The target was the flagellar basal body rod protein FlgB from Planctomycetota: MIQDNTVIHLLESAMQAEGLRQRAIASNVANMNTEGYRRIDVNFEMELKKAMGKGEDINPDKIKMEFYQPQNTPINEHGSDVSLDTELGKMVENSLRHRAYMSLLKKKYQQMDSAIKLQY

The starting binder was a nanobody, numbered sequentially rather than by an antibody scheme: QWQLVESGGGLVQAGGSLRLSCTASGFIYDDAVIAWYRQTAGNEREWVAFILDPDVLMYAKSVKGRFTISRDNAKNTVYLQMNSLKPEDTAVYYCATYGLDENNKVKQHWGQGTPVTVSS

In silico complex, binder last:
């Protein structure tokens, strides 16, 4: 059973990952015309999936977030693998996930606050 | 159902200013990325700026320091304040949005454009 404390920390880590991903997208857009540039992304979901697959208790503080280069998109006429339309689409998805995590985190926090008040 | 309407274009002397507006109907701007592009005859559309929120925005090098992008979510409107205009800013200006379709896939939508002419 995943405890509420673990869920809150996972949501906080996921929000941090979306913040880092937003920075990655901004860097990609800034370099879309830079010859030799390869787009970066954040590996949080890959590291979380590995941690879950081991069958161990998940410690969100041990899930390391790093930038990496997927290198799975075509090279454009400027010598980078960045497509502006694709990056802006990823920005929309990133914003949606961040808002969803924030909403869930606020709901968890409100549930804890209500439980404290009921004890009085 | 998505409609984008640009406005605010016109004729202006070099060194002057214009404020372009992009108003959306049929969708909510929350989590949408809105971008401005411009196009001169015989050339591909050139990206000018994008905005997700006041902390997540970017400008093309050719307009940075002269143009300011902002959004008013209550009015579903994005503005492009263009200052210190130069003849090379003469173009048809288009706004585009990136939003989700019913399959949660990002789709791009374009306005019809607003012409801007900067005279010497």
């Amino acid at each position: 059973m995943i405890q509420d404390n673990t869920v809150i920390h996972l949501l906080e880590s996921a929000m941090q990952a979306e913040g880092l991903r937003q920075r990655a997208i901004a860097s990609n857009v800034a370099n879309m015309n830079t010859e030799g540039y390869r787009r970066i992304d954040v590996n949080f979901e890959m590291e979380l999936k590995k941690a879950m697959g081991k069958g161990e208790d998940i410690n969100p503080d041990k899930i390391k977030m790093e930038f990496y280069q997927p290198q799975n998109t075509p090279i454009n006429e400027h010598g980078s693998d960045v497509s502006l339309d694709t990056e802006l689409g990823k920005m929309v998805e990133n914003s949606l996930r961040h808002r969803a995590y924030m909403s869930l985190l606020k709901k968890k926090y409100q549930q804890m606050d209500s439980a404290i008040k009921l004890q009085y | 159902q998505w409609q984008l309407v640009e406005s605010g274009g016109g004729l202006v002397q070099a060194g002057g200013s214009l404020r372009l507006s992009c108003t959306a109907s049929g969708f909510i701007y929350d989590d949408a990325v809105i971008a401005w592009y411009r196009q001169t005859a015989g050339n591909e559309r050139e990206w000018v700026a994008f905005i997700l929120d006041p902390d997540v925005l970017m400008y093309a090098k050719s307009v940075k320091g002269r143009f300011t992008i902002s959004r008013d979510n209550a009015k579903n409107t994005v503005y492009l304040q263009m200052n210190s205009l130069k003849p090379e800013d003469t173009a048809v200006y288009y706004c585009a949005t990136y939003g989700l379709d019913e399959n949660n896939k990002v789709k791009q939508h374009w306005g019809q454009g607003t012409p801007v002419t900067v005279s010497s």

All structures and effects on binding described here were computed, and none was measured in a laboratory.

The first mutant carried Phe50Asp in the binder's CDR2, where the phenylalanine had rested against target Val29, Leu88 and Met91. Per the model, the replacement probably lowered affinity sharply. No reliable binding pose emerged, plausibly because a small, charged side chain could not cover this hydrophobic patch.

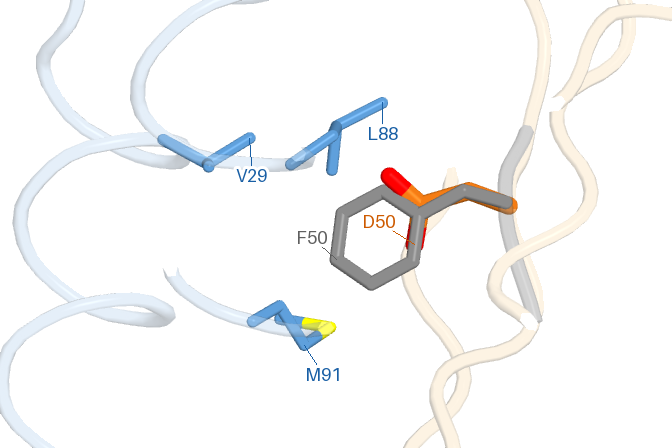
Phe50Asp is overlaid on the earlier pose, with the old side chain in gray, the new one in orange, and target Val29, Leu88 and Met91 in blue. Dashes in these pictures mark polar contacts in a single prediction; the text follows the consensus of the predictions, so the two can differ.

Ala35Phe enlarged a CDR1 residue that had only grazed target Leu88. For predicted binding, the replacement was very harmful. The mutant could not be placed with confidence, suggesting that there was too little room for a ring.

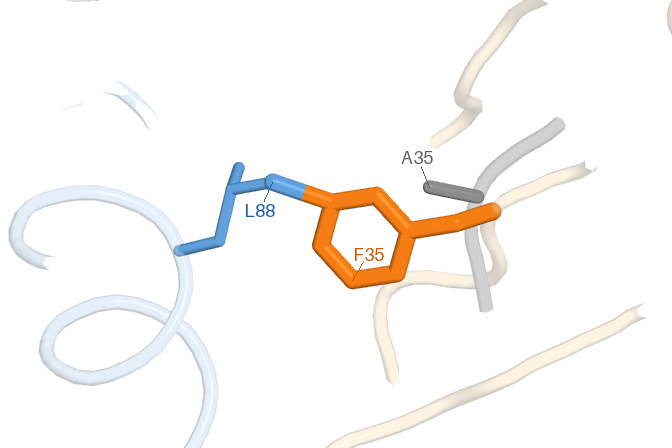
Ala35Phe is shown beside target Leu88.

Leu52Ile reshaped a CDR2 side chain that had contacted target Met91 and Ser95. In modelled binding, this mutant was severely impaired. Its pose was uncertain. Since the two isomers are similarly hydrophobic, branching nearer the backbone may have spoiled the fit.

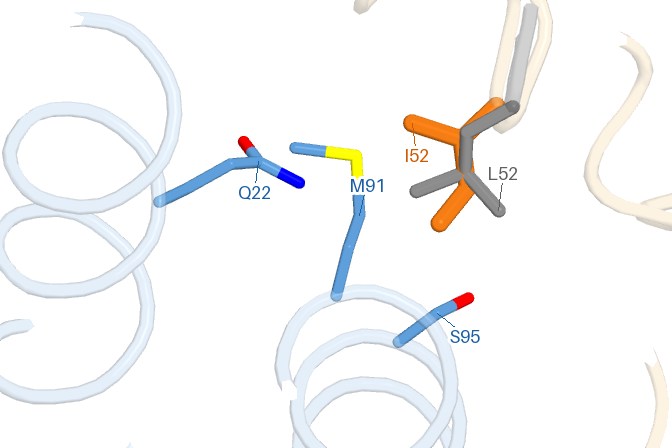
Leu52Ile is shown with target Gln22, Met91 and Ser95.

Val33Tyr altered a CDR1 residue nestled against target Leu88, Met91 and Val92. Swapping in tyrosine was predicted to leave a much weaker binder. No dependable complex resulted, perhaps because the large, hydroxyl-tipped ring did not fit this nonpolar site.

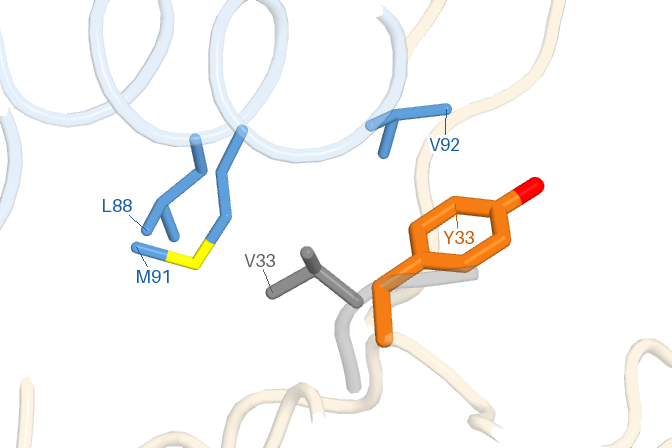
Val33Tyr is overlaid on the earlier pose beside target Leu88, Met91 and Val92.

Val56Asn put an amide in CDR2, where valine had touched target Gln22 and Met91. Once it was in the sequence, computed affinity was much higher, and this mutant replaced the starting design as the running best. Asn56 kept the contact with Gln22 but no longer met Met91. A polar side chain may have been a better neighbour for the glutamine, although no new hydrogen bond appeared to explain so large a gain.

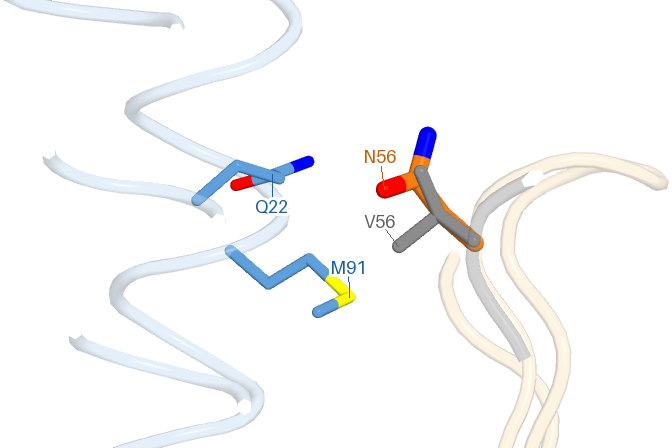
Val56Asn is shown with target Gln22 and Met91.

On this Asn56 background, Tyr98Met replaced a CDR3 tyrosine that had lain against target Asp85 and Leu88 and hydrogen-bonded to the aspartate. According to the model, affinity probably fell steeply. No pose was well supported, possibly because methionine offered neither the ring nor the hydroxyl.

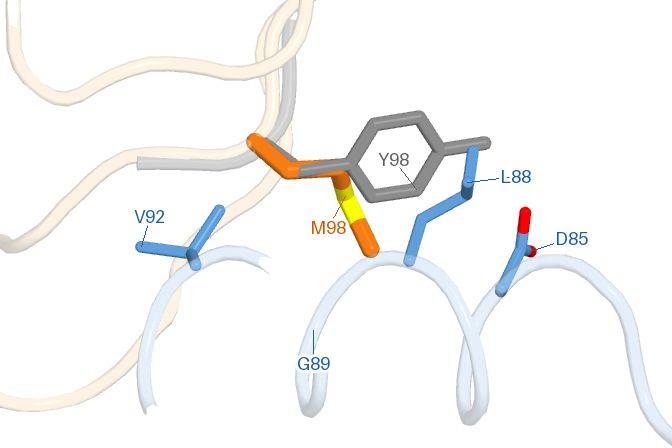
Tyr98Met is shown with target Asp85, Leu88, Gly89 and Val92.

Leu100Ile changed a CDR3 residue that touched target Leu96 in the running best. For predicted binding, it was essentially inconsequential, and it was not kept. Ile100 reached target Val92 and Glu93 as well as Leu96, while binder Asp31 gained packing and a hydrogen bond with target Ser95. The added contacts brought no evident advantage.

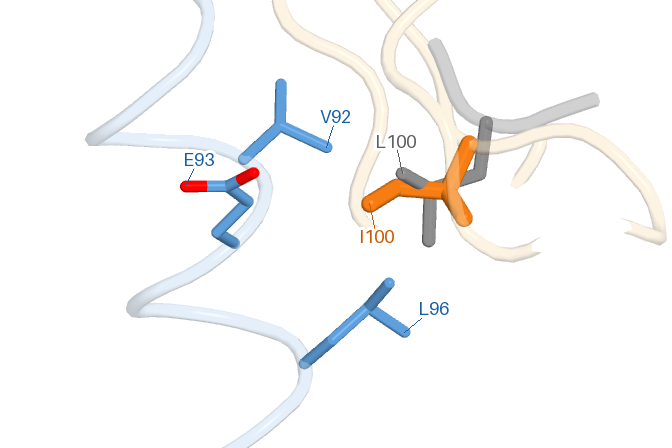
Leu100Ile is shown with target Val92, Glu93 and Leu96.

Asn56Leu exchanged the amide beside target Gln22 for a hydrocarbon of similar size. Binding of this mutant was predicted to be greatly impaired. Leu56 touched both Gln22 and Met91, as valine had, supporting the inference that polarity served this position better than extra hydrophobic contact.

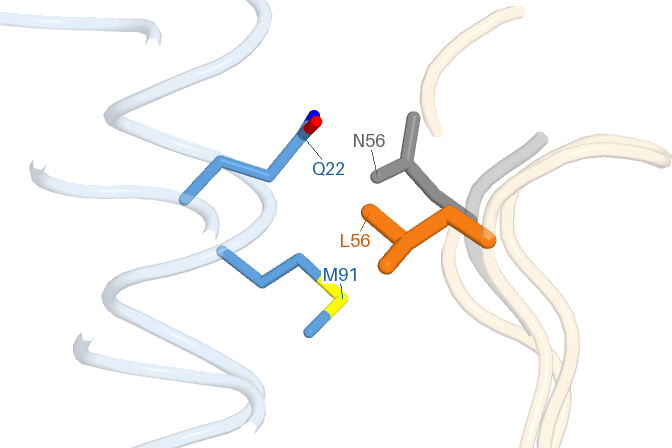
Asn56Leu is shown with target Gln22 and Met91.

Leu52Gln introduced a polar group where leucine had met target Met91 and Ser95. Swapping in glutamine left a weaker predicted binder. The pose shifted, and Gln52 only brushed target Arg99 and Ser103. Binder Tyr37 lost contact with target Leu84, and binder Trp47 with target Val29. Binder Glu44 also moved away from the like charge of target Glu77, but any relief apparently did not offset the lost packing. Together with the isoleucine result, this suggested that leucine's particular shape helped seat the binder.

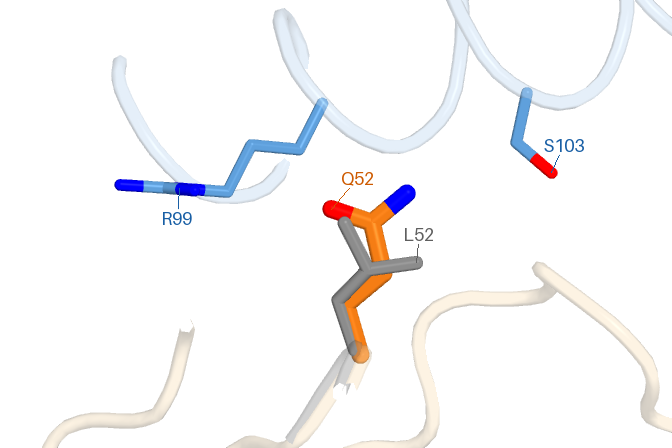
Leu52Gln is shown near target Arg99 and Ser103, with the old binder laid onto the new pose.

Val33Tyr was next tested alongside Asn56, again replacing the valine that contacted target Leu88, Met91 and Val92. With tyrosine in place, expected affinity was far below that of the running best. The pose was again unresolved, so the change at position 56 had not relieved the presumed crowding.

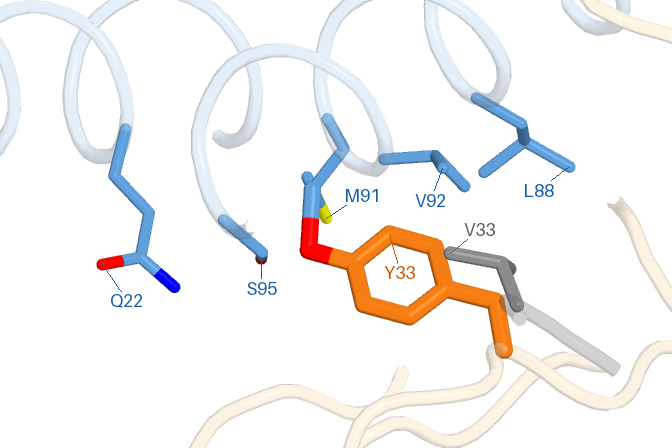
Val33Tyr is shown with target Gln22, Leu88, Met91, Val92 and Ser95.

Tyr98Asn shortened the residue that had hydrogen-bonded to target Asp85 and leaned on Leu88. The model indicated a probable large drop in affinity. Asn98 retained only the Leu88 contact, presumably being too short to reach the aspartate. Nearby, binder Leu100 traded target Leu96 for Glu93, and binder Val106 lost its contact with Glu93.

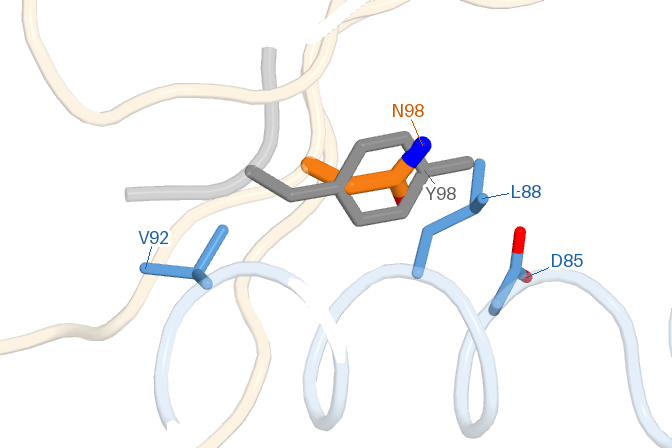
Tyr98Asn is shown with target Asp85, Leu88 and Val92.

Met58His replaced a CDR2 methionine that had stretched across target Ala26, Val29 and Ala30. For modelled binding, this was highly detrimental. No trustworthy pose was found. A rigid, polar ring probably matched these small nonpolar residues less well than flexible methionine did.

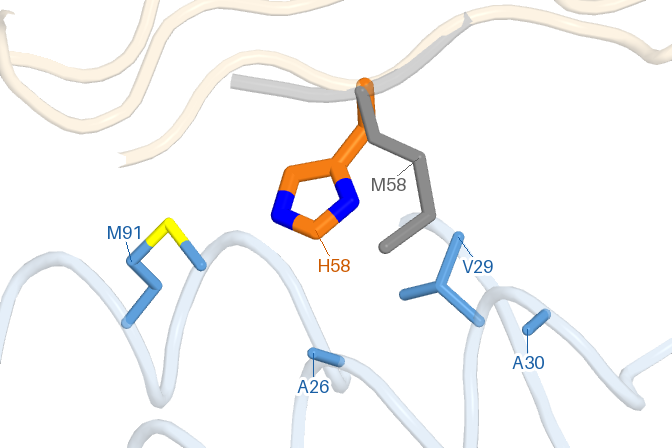
Met58His is overlaid on the earlier pose beside target Ala26, Val29, Ala30 and Met91.

Phe50Leu put an aliphatic side chain in place of the ring that contacted target Val29, Leu88 and Met91. In computed binding, the mutant was heavily impaired. It had no convincing pose, implying that hydrophobicity alone was insufficient and that the ring's size or flatness mattered.

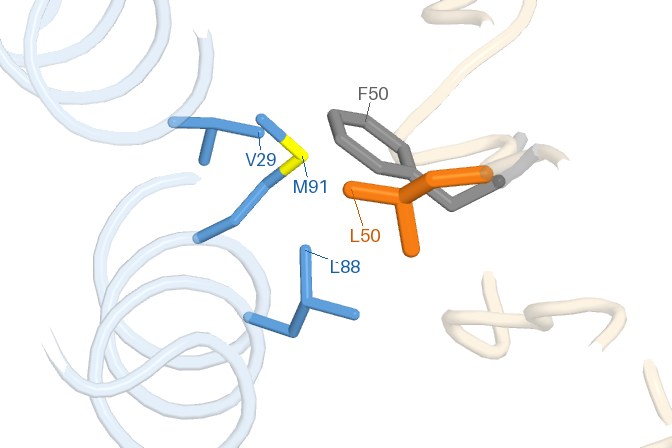
Phe50Leu is overlaid on the earlier pose beside target Val29, Leu88 and Met91.

Tyr98Arg placed a positive charge where tyrosine had engaged target Asp85 and Leu88. Swapping in arginine was predicted to yield a far weaker binder. Although arginine can pair with aspartate, no reliable complex emerged. Like methionine and asparagine, it probably could not reproduce tyrosine's combination of ring packing and a well-placed hydrogen bond.

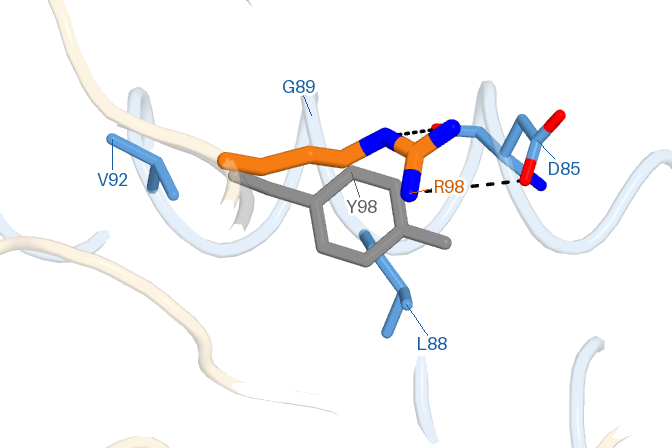
Tyr98Arg is shown with target Asp85, Leu88, Gly89 and Val92.

Phe50Asn substituted a neutral amide for the ring lying against target Val29, Leu88 and Met91. Once asparagine was present, predicted affinity was much lower. The binder's placement was uncertain, as with aspartate and leucine, pointing to loss of the aromatic ring as the likely common cause.

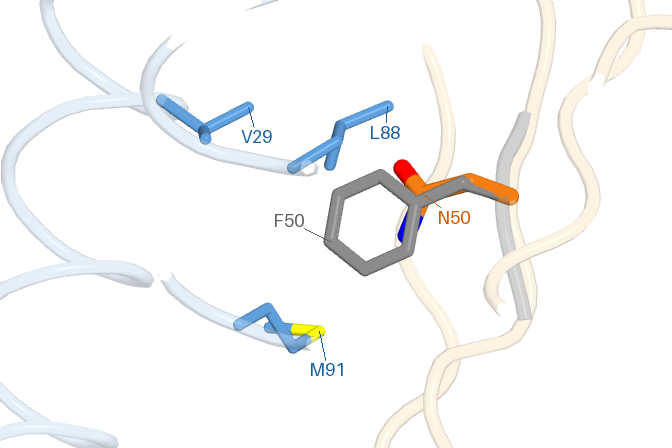
Phe50Asn is overlaid on the earlier pose beside target Val29, Leu88 and Met91.

Val33Leu added one carbon to the side chain touching target Leu88, Met91 and Val92. Per the model, it probably left affinity about the same, and valine was retained. Leu33 contacted the same residues, suggesting that the site accepted a modestly larger aliphatic group, though not tyrosine.

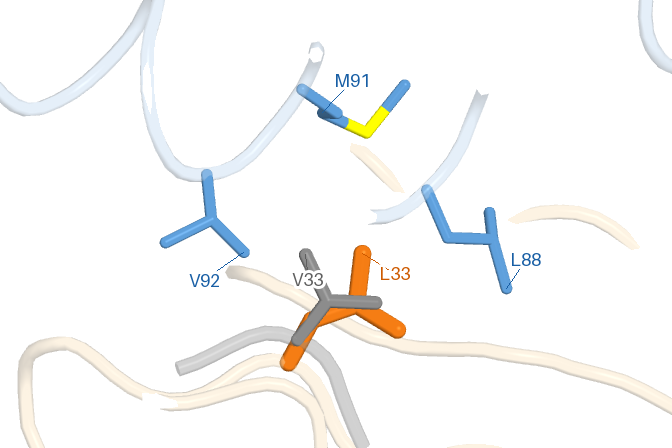
Val33Leu is shown with target Leu88, Met91 and Val92.

Asn56His replaced the amide next to target Gln22 with an imidazole ring. For predicted binding, it made little difference, and asparagine stayed. His56 likewise touched only Gln22, consistent with a preference for polar residues over valine or leucine here.

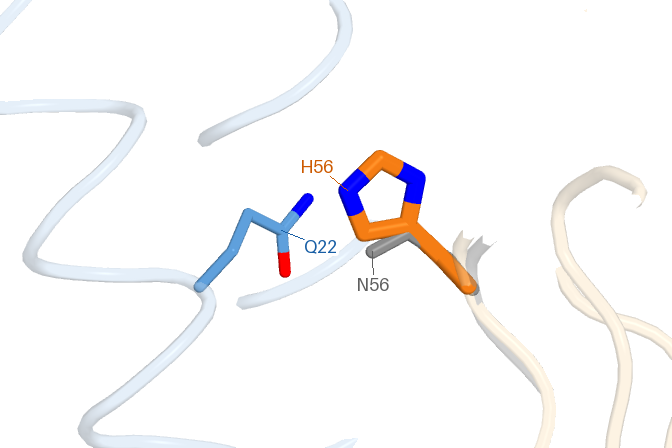
Asn56His is shown beside target Gln22.

Gln108Lys changed a CDR3 glutamine that had hydrogen-bonded to target Asp85. In modelled binding, the mutant was improved, and it became the running best. Lys108 lay against Asp85 and formed a salt bridge with it, while binder Tyr98 kept its own hydrogen bond to that residue. The added charge pairing probably accounted for the gain.

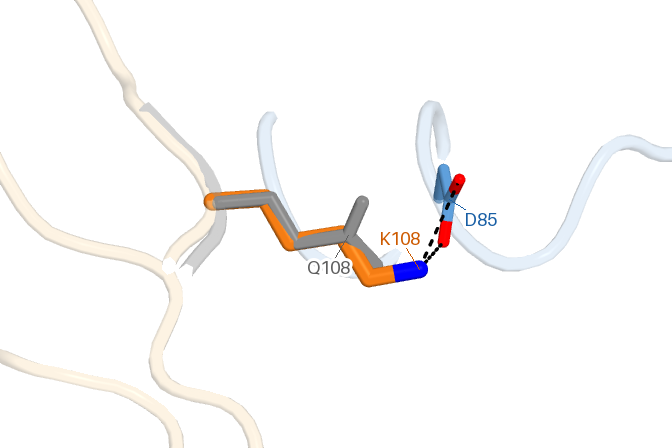
Gln108Lys is shown beside target Asp85.

The best design overall combined Val56Asn and Gln108Lys, had a confidently modelled interface, and was predicted to bind far better than the starting nanobody: QWQLVESGGGLVQAGGSLRLSCTASGFIYDDAVIAWYRQTAGNEREWVAFILDPDNLMYAKSVKGRFTISRDNAKNTVYLQMNSLKPEDTAVYYCATYGLDENNKVKKHWGQGTPVTVSS

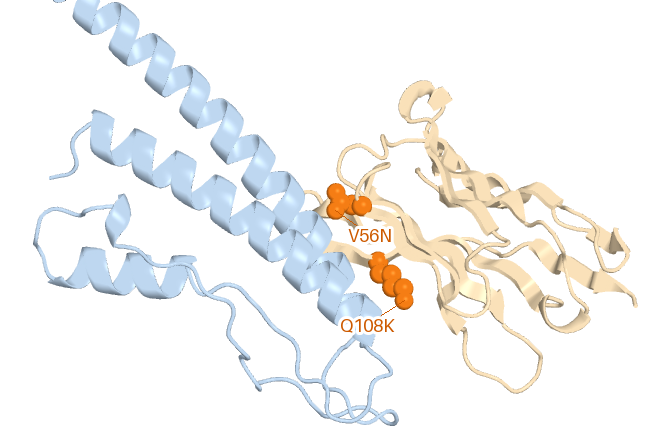
The final complex is shown with the target in pale blue, the binder in pale orange, and the Val56Asn and Gln108Lys side chains as orange spheres.

Overall, the predictions favored a closely fitted hydrophobic surface against the target's helices, centred on Val29, Leu88, Met91 and Val92. On the binder, this meant aromatic Phe50, leucine at 52, flexible Met58, valine or leucine at 33, and a small residue at 35. Binder Leu100 covered target Val92 and Leu96, and isoleucine served about as well. Target Asp85 was best met by a hydrogen bond from Tyr98 and a positive charge at 108. Binder position 56 favored polar asparagine or histidine, although it was not among the final design's interface contacts. Binder Tyr37, Trp47 and Val106 added packing, and Asp31 formed a salt bridge with target Arg99, but these positions were not varied.

The predictions disfavored bulky rings at binder positions 33 and 35, removal of the rings at 50 and 98, isoleucine or glutamine at 52, aliphatic residues at 56, and histidine at 58.